Researcher: A proline near the start of a helix marks the binding site on our target, an HTH arsR-type domain-containing protein from the Terrabacteria group.

The target sequence is: MTRPTGDDLVEVLAALANPLRLRIVATLAGGRDYVSHLAREIGISRPLLHMHLQRLEAAGLVVGTLELSADGKAMKYYEVAEFDVRLTASTLAEAAQTLTDPEKGPGRKERS

The starting minibinder, 79 residues long, is: DNYGGDEMSVEDLIAYMSEVIKAFAANGFTNEEIIAYIDYFYREIRRIYLRAAAKGDPEALAHAEKMRKRKNEWRAELQ

Structure prediction before any mutation:
């Protein structure tokens, strides 16, 4: 993601408007990580970390992958997504031209 | 183990997802958003268990069915 629509940009900014989520992204920028280890590094519970990861994933900033271990047990890890968003007055003006009337705030991408 | 629950049995997945649902509800997710996430989570789990079954894991289909039943129970509680 390099030139998001205005609506996508609002989703990205909302997802990053939290110091903890910014730290999660920064940690994952250093390499993918499994949820339990990441939760210990960030210092929060696994379910709370998962909630933050879902907000980041919904905005397209991280990607979760589910796989089986050698013992056939489920494992989940996250990594940063491909994004490079430049914020300037001119890119904001361009993005604003693609804004739609809000149906819902953070859930807009999930239109059925 | 080293990962502290990163390697999850089907029972571990159910317990984990139950806690995630509570966390979502406490942090402003609507029931519709939570149901959408439950459906997504189930599809991913089903995919990996069906793949394991194709490779000869004799318990994988039973695990997928258990997860399907639990998914339906969670959905019913939120509707």
């Amino acid at each position: 993601m390099t030139r998001p629509t205005g609506d996508d940009l609002v989703e990205v900014l909302a997802a990053l408007a939290n110091p903890l989520r910014l730290r999660i992204v920064a940690t994952l920028a250093g390499g993918r990580d499994y949820v339990s280890h990441l939760a210990r590094e960030i210092g929060i519970s696994r379910p709370l970390l998962h909630m933050h990861l879902q907000r980041l994933e919904a905005a397209g900033l991280v990607v979760g992958t589910l796989e089986l271990s050698a013992d056939g047990k489920a494992m989940k890890y996250y990594e940063v997504a491909e994004f490079d968003v430049r914020l300037t007055a001119s890119t904001l003006a361009e993005a604003a031209q693609t804004l739609t009337d809000p149906e819902k705030g953070p859930g807009r991408k999930e239109r059925s | 183990d080293n990962y502290g629950g990163d390697e999850m049995s089907v029972e571990d997945l159910i317990a984990y997802m139950s806690e995630v649902i509570k966390a979502f509800a406490a942090n402003g997710f609507t029931n519709e958003e939570i149901i959408a996430y439950i459906d997504y989570f189930y599809r991913e789990i089903r995919r990996i268990y069906l793949r394991a079954a194709a490779k000869g894991d004799p318990e994988a289909l039973a695990h997928a069915e258990k997860m399907r039943k639990r998914k339906n129970e969670w959905r019913a509680e939120l509707q």

What kind of evidence is there for its variants?

Modeller: Every structure and binding effect here is computed, not measured. Each design is compared with its parent, the best design so far, and mutations carry forward only when they bring a predicted gain.

Researcher: What does I48Y do, in the binder's second helix?

Modeller: It is predicted to impair binding. The parent's Ile48 rests against Leu66 and Leu68 on a target strand. Tyrosine may be too bulky for that nonpolar patch, but the variant has no reliable modelled placement in which to check this.

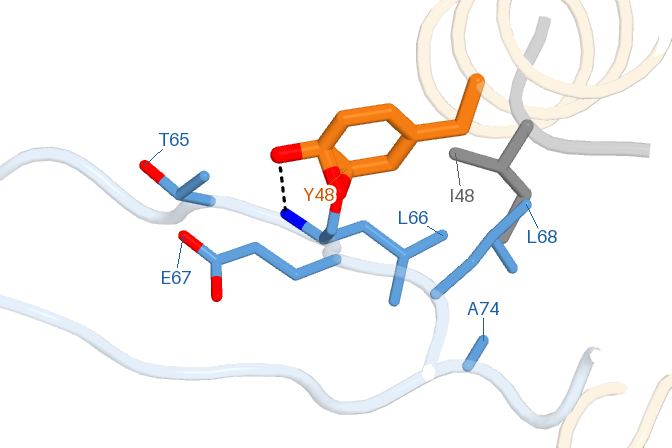
I48Y, with the old side chain gray, the new one orange, and target Thr65, Leu66, Glu67, Leu68 and Ala74 blue. These views use one predicted model apiece and draw its polar contacts as dashes; the description keeps to bonds found in a majority of the models.

Researcher: And Y37Q, earlier in that helix?

Modeller: A large predicted gain, so this design becomes the parent. Tyr37 lies against target His50 and Gln54 and hydrogen bonds to the histidine, whereas Gln37 keeps only the Gln54 contact. A few binder loop contacts also go, while binder Glu44 gains a salt bridge to target Lys76. Perhaps the slimmer side chain lets the helix settle more favorably.

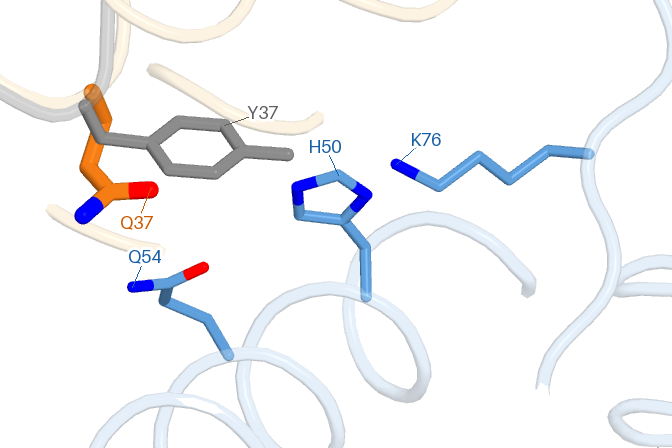
Y37Q with target His50, Gln54 and Lys76.

Researcher: How about E7L, in the binder's opening loop?

Modeller: That gives a predicted loss. Glu7 touches target Ser69, Lys73 and Met75, close to the like charge of Asp71. Leucine removes that apparent repulsion and neighboring binder residues gain contacts, though it no longer reaches Ser69. The contacts don't readily explain the loss; possibly an acid is useful beside Lys73.

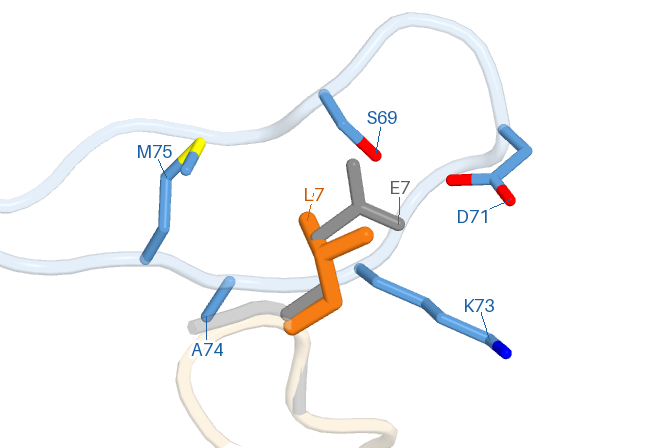
E7L beside target Ser69, Asp71, Lys73 and Met75.

Researcher: What happens with M8W, next door?

Modeller: Predicted binding is essentially unchanged, and Met8 stays. Both residues make a backbone-to-backbone hydrogen bond with target Ala74. Tryptophan also presses against target Val35, Arg46 and Ala74, so covering more surface does not automatically make a better design.

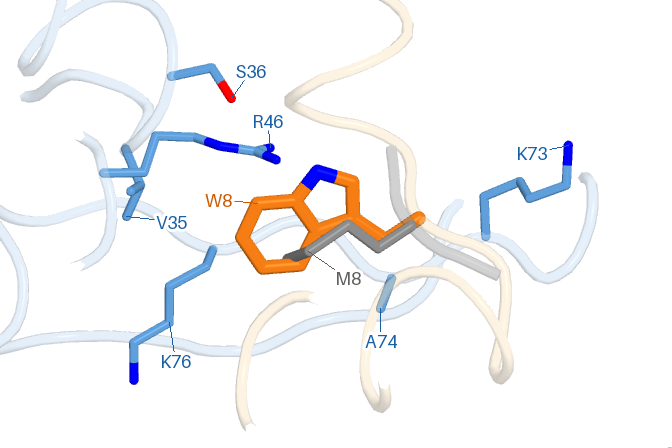
M8W among target Val35, Arg46, Lys73 and Ala74.

Researcher: And Y3L, near the binder's amino terminus?

Modeller: It is predicted to be neutral and is not kept. Tyr3 only grazes target Arg40, while Leu3 hydrogen bonds through its backbone to target Ser36. Neither side chain appears to contribute much.

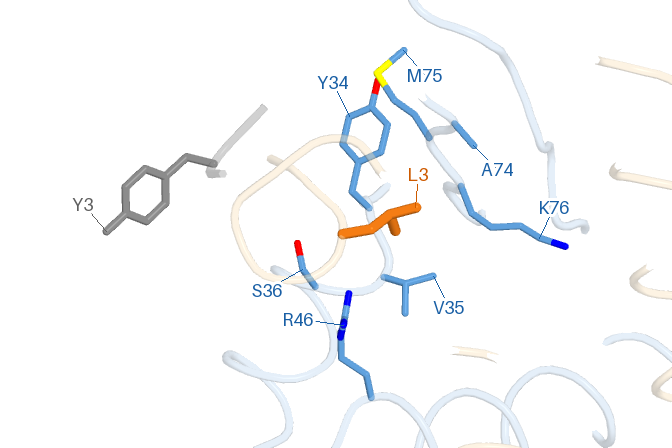
Y3L near target Tyr34, Val35 and Ser36, with the old binder laid onto the new pose.

Researcher: What does A23R do, in the first helix?

Modeller: It is predicted to impair binding severely. Ala23 sits against Pro47, the target proline you mention, and with arginine the binder cannot be placed with any certainty. A long, charged side chain probably fits poorly where a methyl group meets a nonpolar ring.

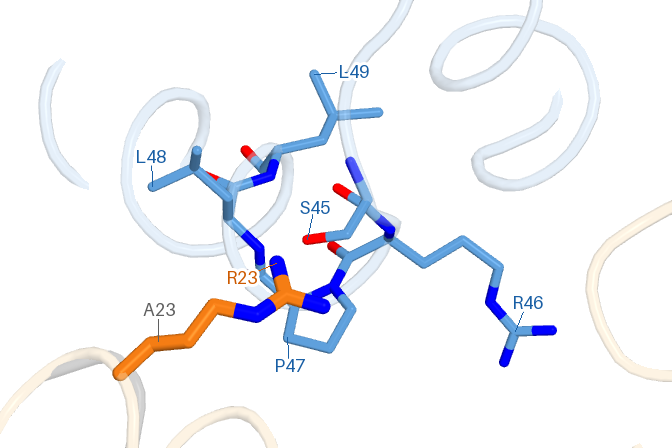
A23R laid onto the parent's pose, near target Arg46, Pro47 and Leu48.

Researcher: How does Y16T fare, in the same helix?

Modeller: The predicted loss is large. Tyr16 lies against target Arg46 and His50 and hydrogen bonds to the latter. Threonine also has a hydroxyl, but presumably lacks the reach and broad surface to do either job. The variant yields no dependable arrangement to confirm that.

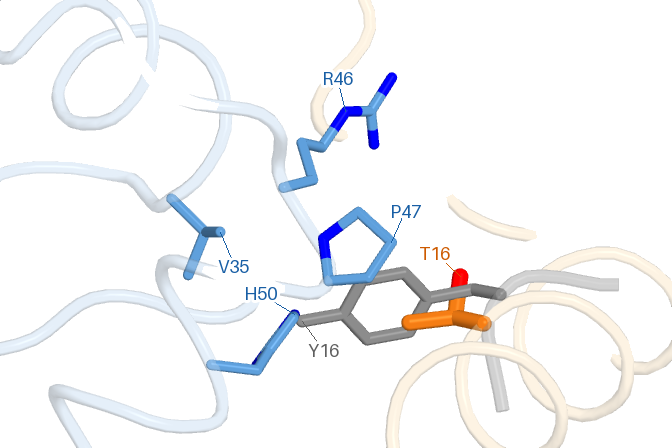
Y16T with target Val35, Arg46, Pro47 and His50.

Researcher: What about F41V, in the second helix?

Modeller: It is predicted to impair binding. Phe41 has no consistent target contact, and Val41 only brushes target His50. Binder Gln37 gains a hydrogen bond to that histidine, while binder Glu7 leaves target Ser69. These changes explain little, so the ring may instead support the binder's own fold.

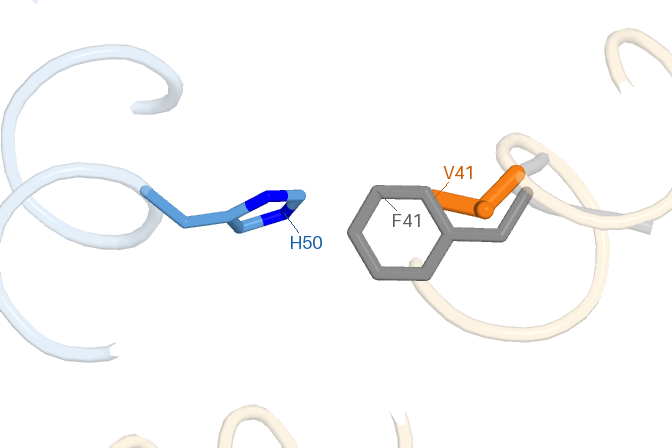
F41V beside target His50.

Researcher: And L13I, in the first helix?

Modeller: A large predicted loss. Both isomers contact target Ala74. Elsewhere, binder Tyr16 gains target Pro47 and binder Glu7 loses target Ser69, which hardly accounts for so much. Isoleucine branches closer to the backbone, and that shape may sit badly at this point in the helix.

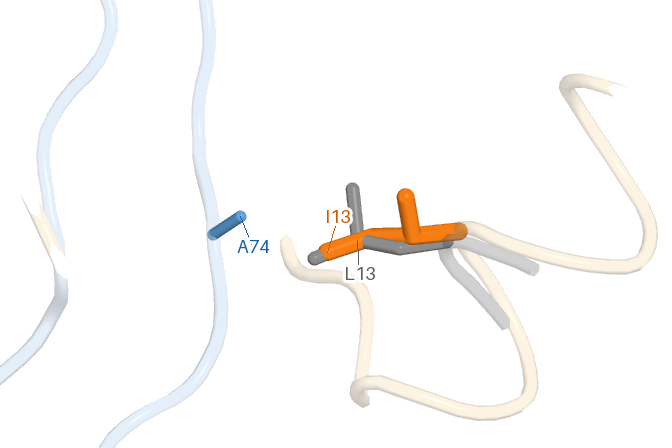
L13I beside target Ala74.

Researcher: What comes of Y40K, in the second helix?

Modeller: It is predicted to improve binding, and joins Y37Q in the parent. Tyr40 scarcely reaches target Glu57, whereas Lys40 forms a salt bridge with it and a hydrogen bond to target Gln54. A flexible, positive side chain seems well matched to this polar patch, even though binder Glu7 loses its contact with target Ser69.

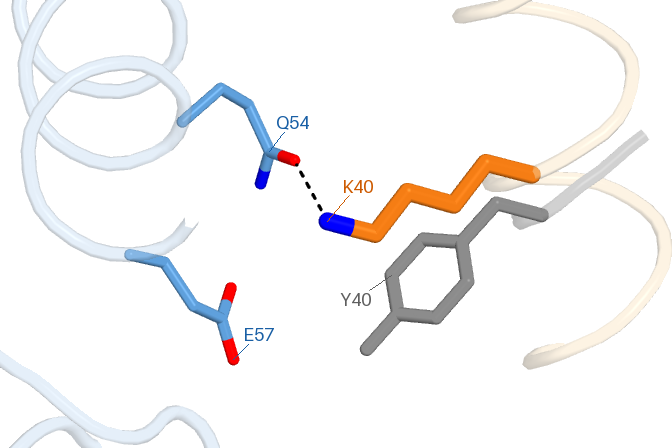
Y40K with target Gln54 and Glu57.

Researcher: How about V20H, in the first helix?

Modeller: This mutation is predicted to impair binding greatly. Histidine touches target Pro47 and His50, as valine does, and the binder's opening loop gains contacts. But binder Tyr16 loses its hydrogen bond to His50, and binder Ala23 and Phe29 come away from target Pro47 and Met51, respectively. The larger, more polar ring probably wedges the helices apart.

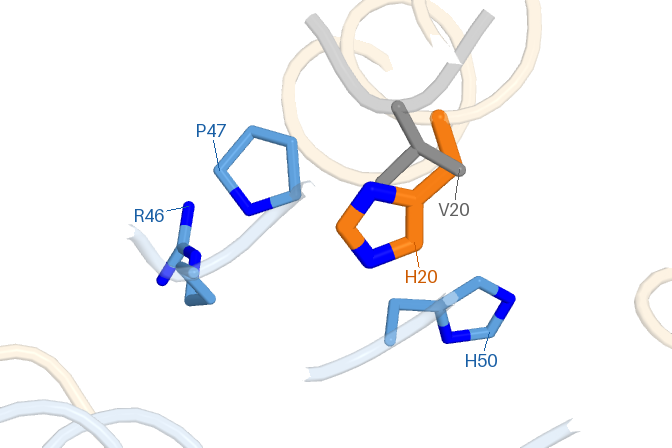
V20H with target Arg46, Pro47 and His50.

Researcher: Back in the opening loop, what does M8Q do?

Modeller: It brings a predicted loss. Gln8 touches target Lys73, but Met8's backbone hydrogen bond with target Ala74 is gone and the binder shifts. Binder Asp6 loses target Tyr34 and Ser36, although some contacts form along the target helix. Since tryptophan keeps the backbone bond, a largely nonpolar side chain may help hold this loop in place.

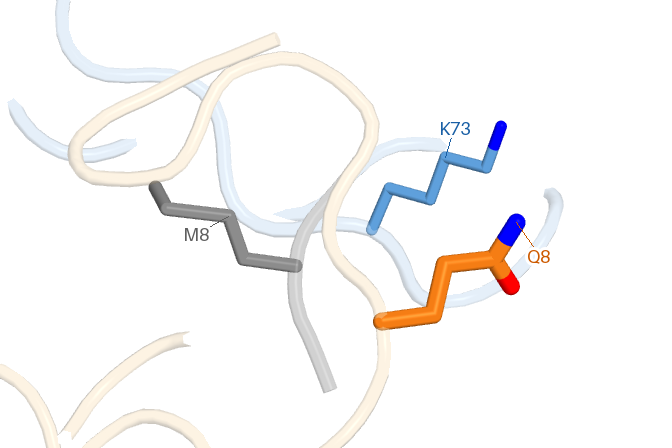
M8Q near target Lys73, with the old binder laid onto the new pose.

Researcher: And D6G, in that loop?

Modeller: There is no appreciable predicted change, so Asp6 remains. It rests on target Tyr34 and hydrogen bonds to Ser36, while glycine only skims target Ser36, Ala74 and Met75. Binder Phe24 picks up target Gln54. Either that compensates or the aspartate's contacts are worth little.

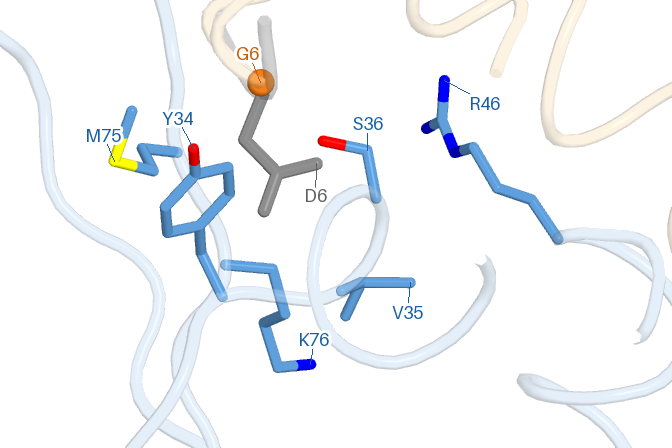
D6G among target Tyr34, Ser36, Arg46 and Met75.

Researcher: What about E7Y, one residue along?

Modeller: The result is a large predicted loss. Tyrosine retains Glu7's contacts with target Lys73 and Met75, adds Ser69 and Ala74, and removes the like charge near Asp71. More contacts form elsewhere too, so lost packing is no explanation. With leucine also unfavorable, this position may prefer glutamate's charge or its ease in water.

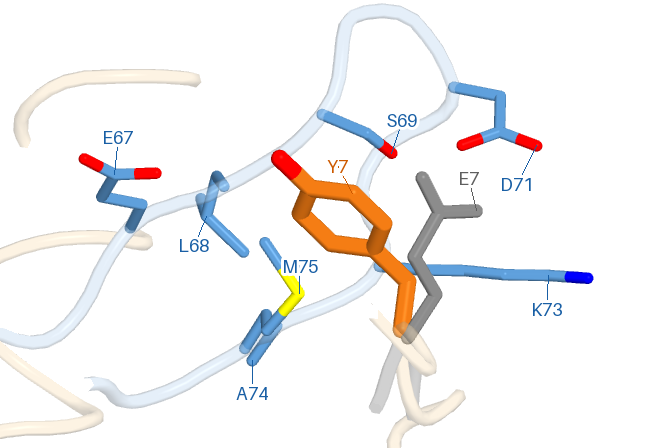
E7Y with target Ser69, Asp71, Lys73, Ala74 and Met75.

Researcher: How does I48R fare, in the second helix?

Modeller: It is predicted to impair binding sharply. As with tyrosine, no trustworthy placement emerges once Ile48 is replaced. I infer that the space beside target Leu66 and Leu68 takes large side chains poorly, and that a charge adds to the cost.

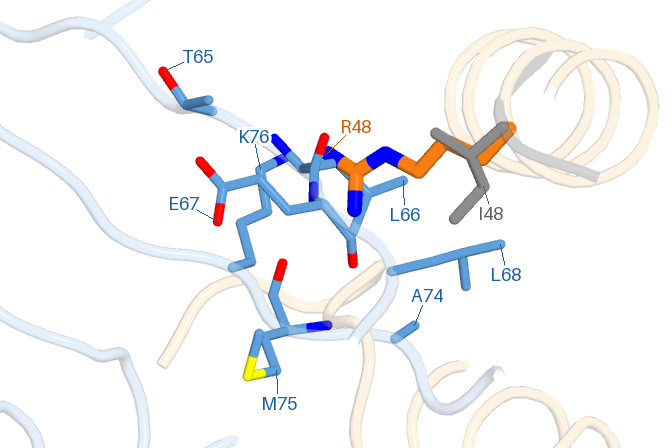
I48R laid onto the parent's pose, near target Leu66, Glu67 and Leu68.

Researcher: And F29W, in the loop between the first two helices?

Modeller: A predicted gain, and it is carried forward. Phe29 contacts target Met51 and Arg111, near the end of the target chain. Trp29 keeps Met51 and meets Arg55 instead. The broader ring may span those two side chains, a helical turn apart, more effectively.

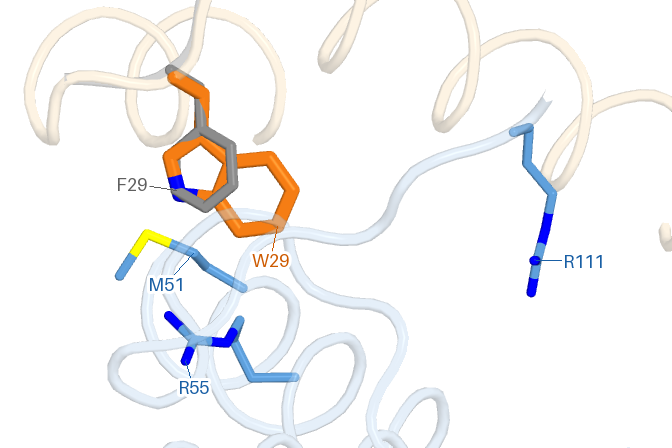
F29W with target Met51, Arg55 and Arg111.

Researcher: What do A23V in the first helix and I45V in the second do together?

Modeller: The pair is predicted to improve binding, and both enter the parent. Where Ala23 touches only target Pro47, Val23 also reaches Leu48 and Met51, and binder Tyr16 gains Pro47 as well. Ile45 rests on target Leu66, which Val45 hardly reaches. Better nonpolar filling around the proline is a plausible reason, but neither mutation appears alone, so neither can take the credit.

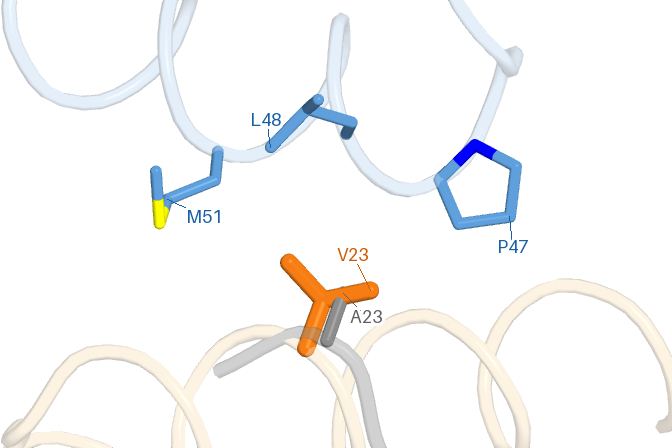
A23V with target Pro47, Leu48 and Met51.

Researcher: What about Y49N, in the second helix?

Modeller: That carries a large predicted loss. Tyr49 leans on target Leu68, while asparagine makes no lasting contact with the target. A short polar amide probably cannot cover the leucine as the aromatic ring does.

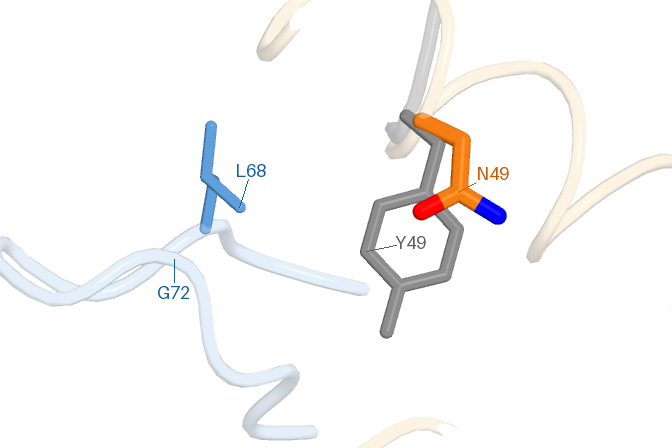
Y49N near target Leu68 and Gly72.

Researcher: And I48S, beside it?

Modeller: Predicted binding stays about level, and Ile48 is retained. In this parent it touches target Leu66, Glu67 and Leu68, and serine keeps only Leu68. Meanwhile binder Asp1 gains a salt bridge to target Arg46, and binder Asp6 gains one to target Arg40 plus a hydrogen bond to Tyr34, which may compensate. Shrinking this side chain seems easier than enlarging it, though the parents differ.

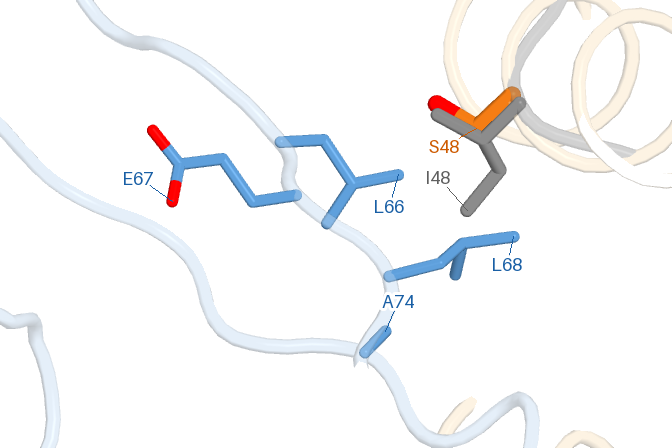
I48S with target Leu66, Glu67, Leu68 and Ala74.

Researcher: Which design is best overall?

Modeller: The one combining A23V, F29W, Y37Q, Y40K and I45V. It shows a large predicted gain over the start, and its interface is modelled with confidence.

Its sequence is: DNYGGDEMSVEDLIAYMSEVIKVFAANGWTNEEIIAQIDKFYREVRRIYLRAAAKGDPEALAHAEKMRKRKNEWRAELQ

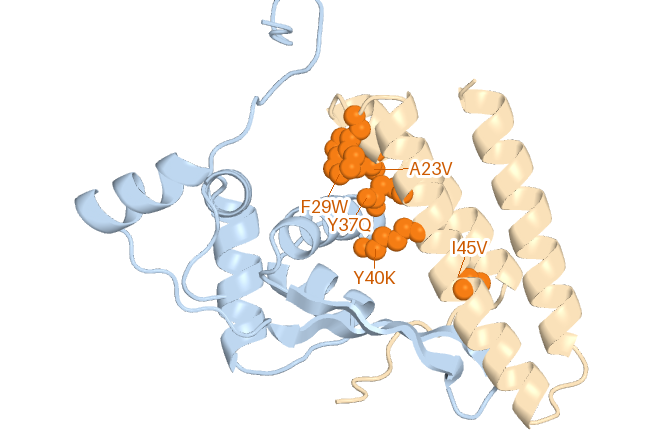
The final complex, with the target pale blue, the binder pale orange and the side chains that differ from the start as orange spheres.

Researcher: So what does this target want from a binder?

Modeller: The predictions favor a close fit around target Pro47, His50 and Met51. On the binder, that means Tyr16 with its ring and hydrogen bond, compact nonpolar side chains at positions 20 and 23, and a broad aromatic at 29. Toward target Gln54 and Glu57, they favor flexible polar residues over tyrosine: glutamine at binder position 37 and lysine at 40.

Along the target strands, the preferred design covers Leu68 with binder Tyr49, meets Ala74 with binder Leu13 and the backbone of Met8, and pairs Lys76 with binder Glu44. The binder's Glu7 and Phe41 are worth keeping although their contacts don't show why, while positions 3 and 6 look more tolerant.

The predictions argue against bulky polar or charged side chains at binder positions 20, 23 and 48, short polar replacements for the tyrosines at 16 and 49, glutamine at 8, and even the modest change from leucine to isoleucine at 13.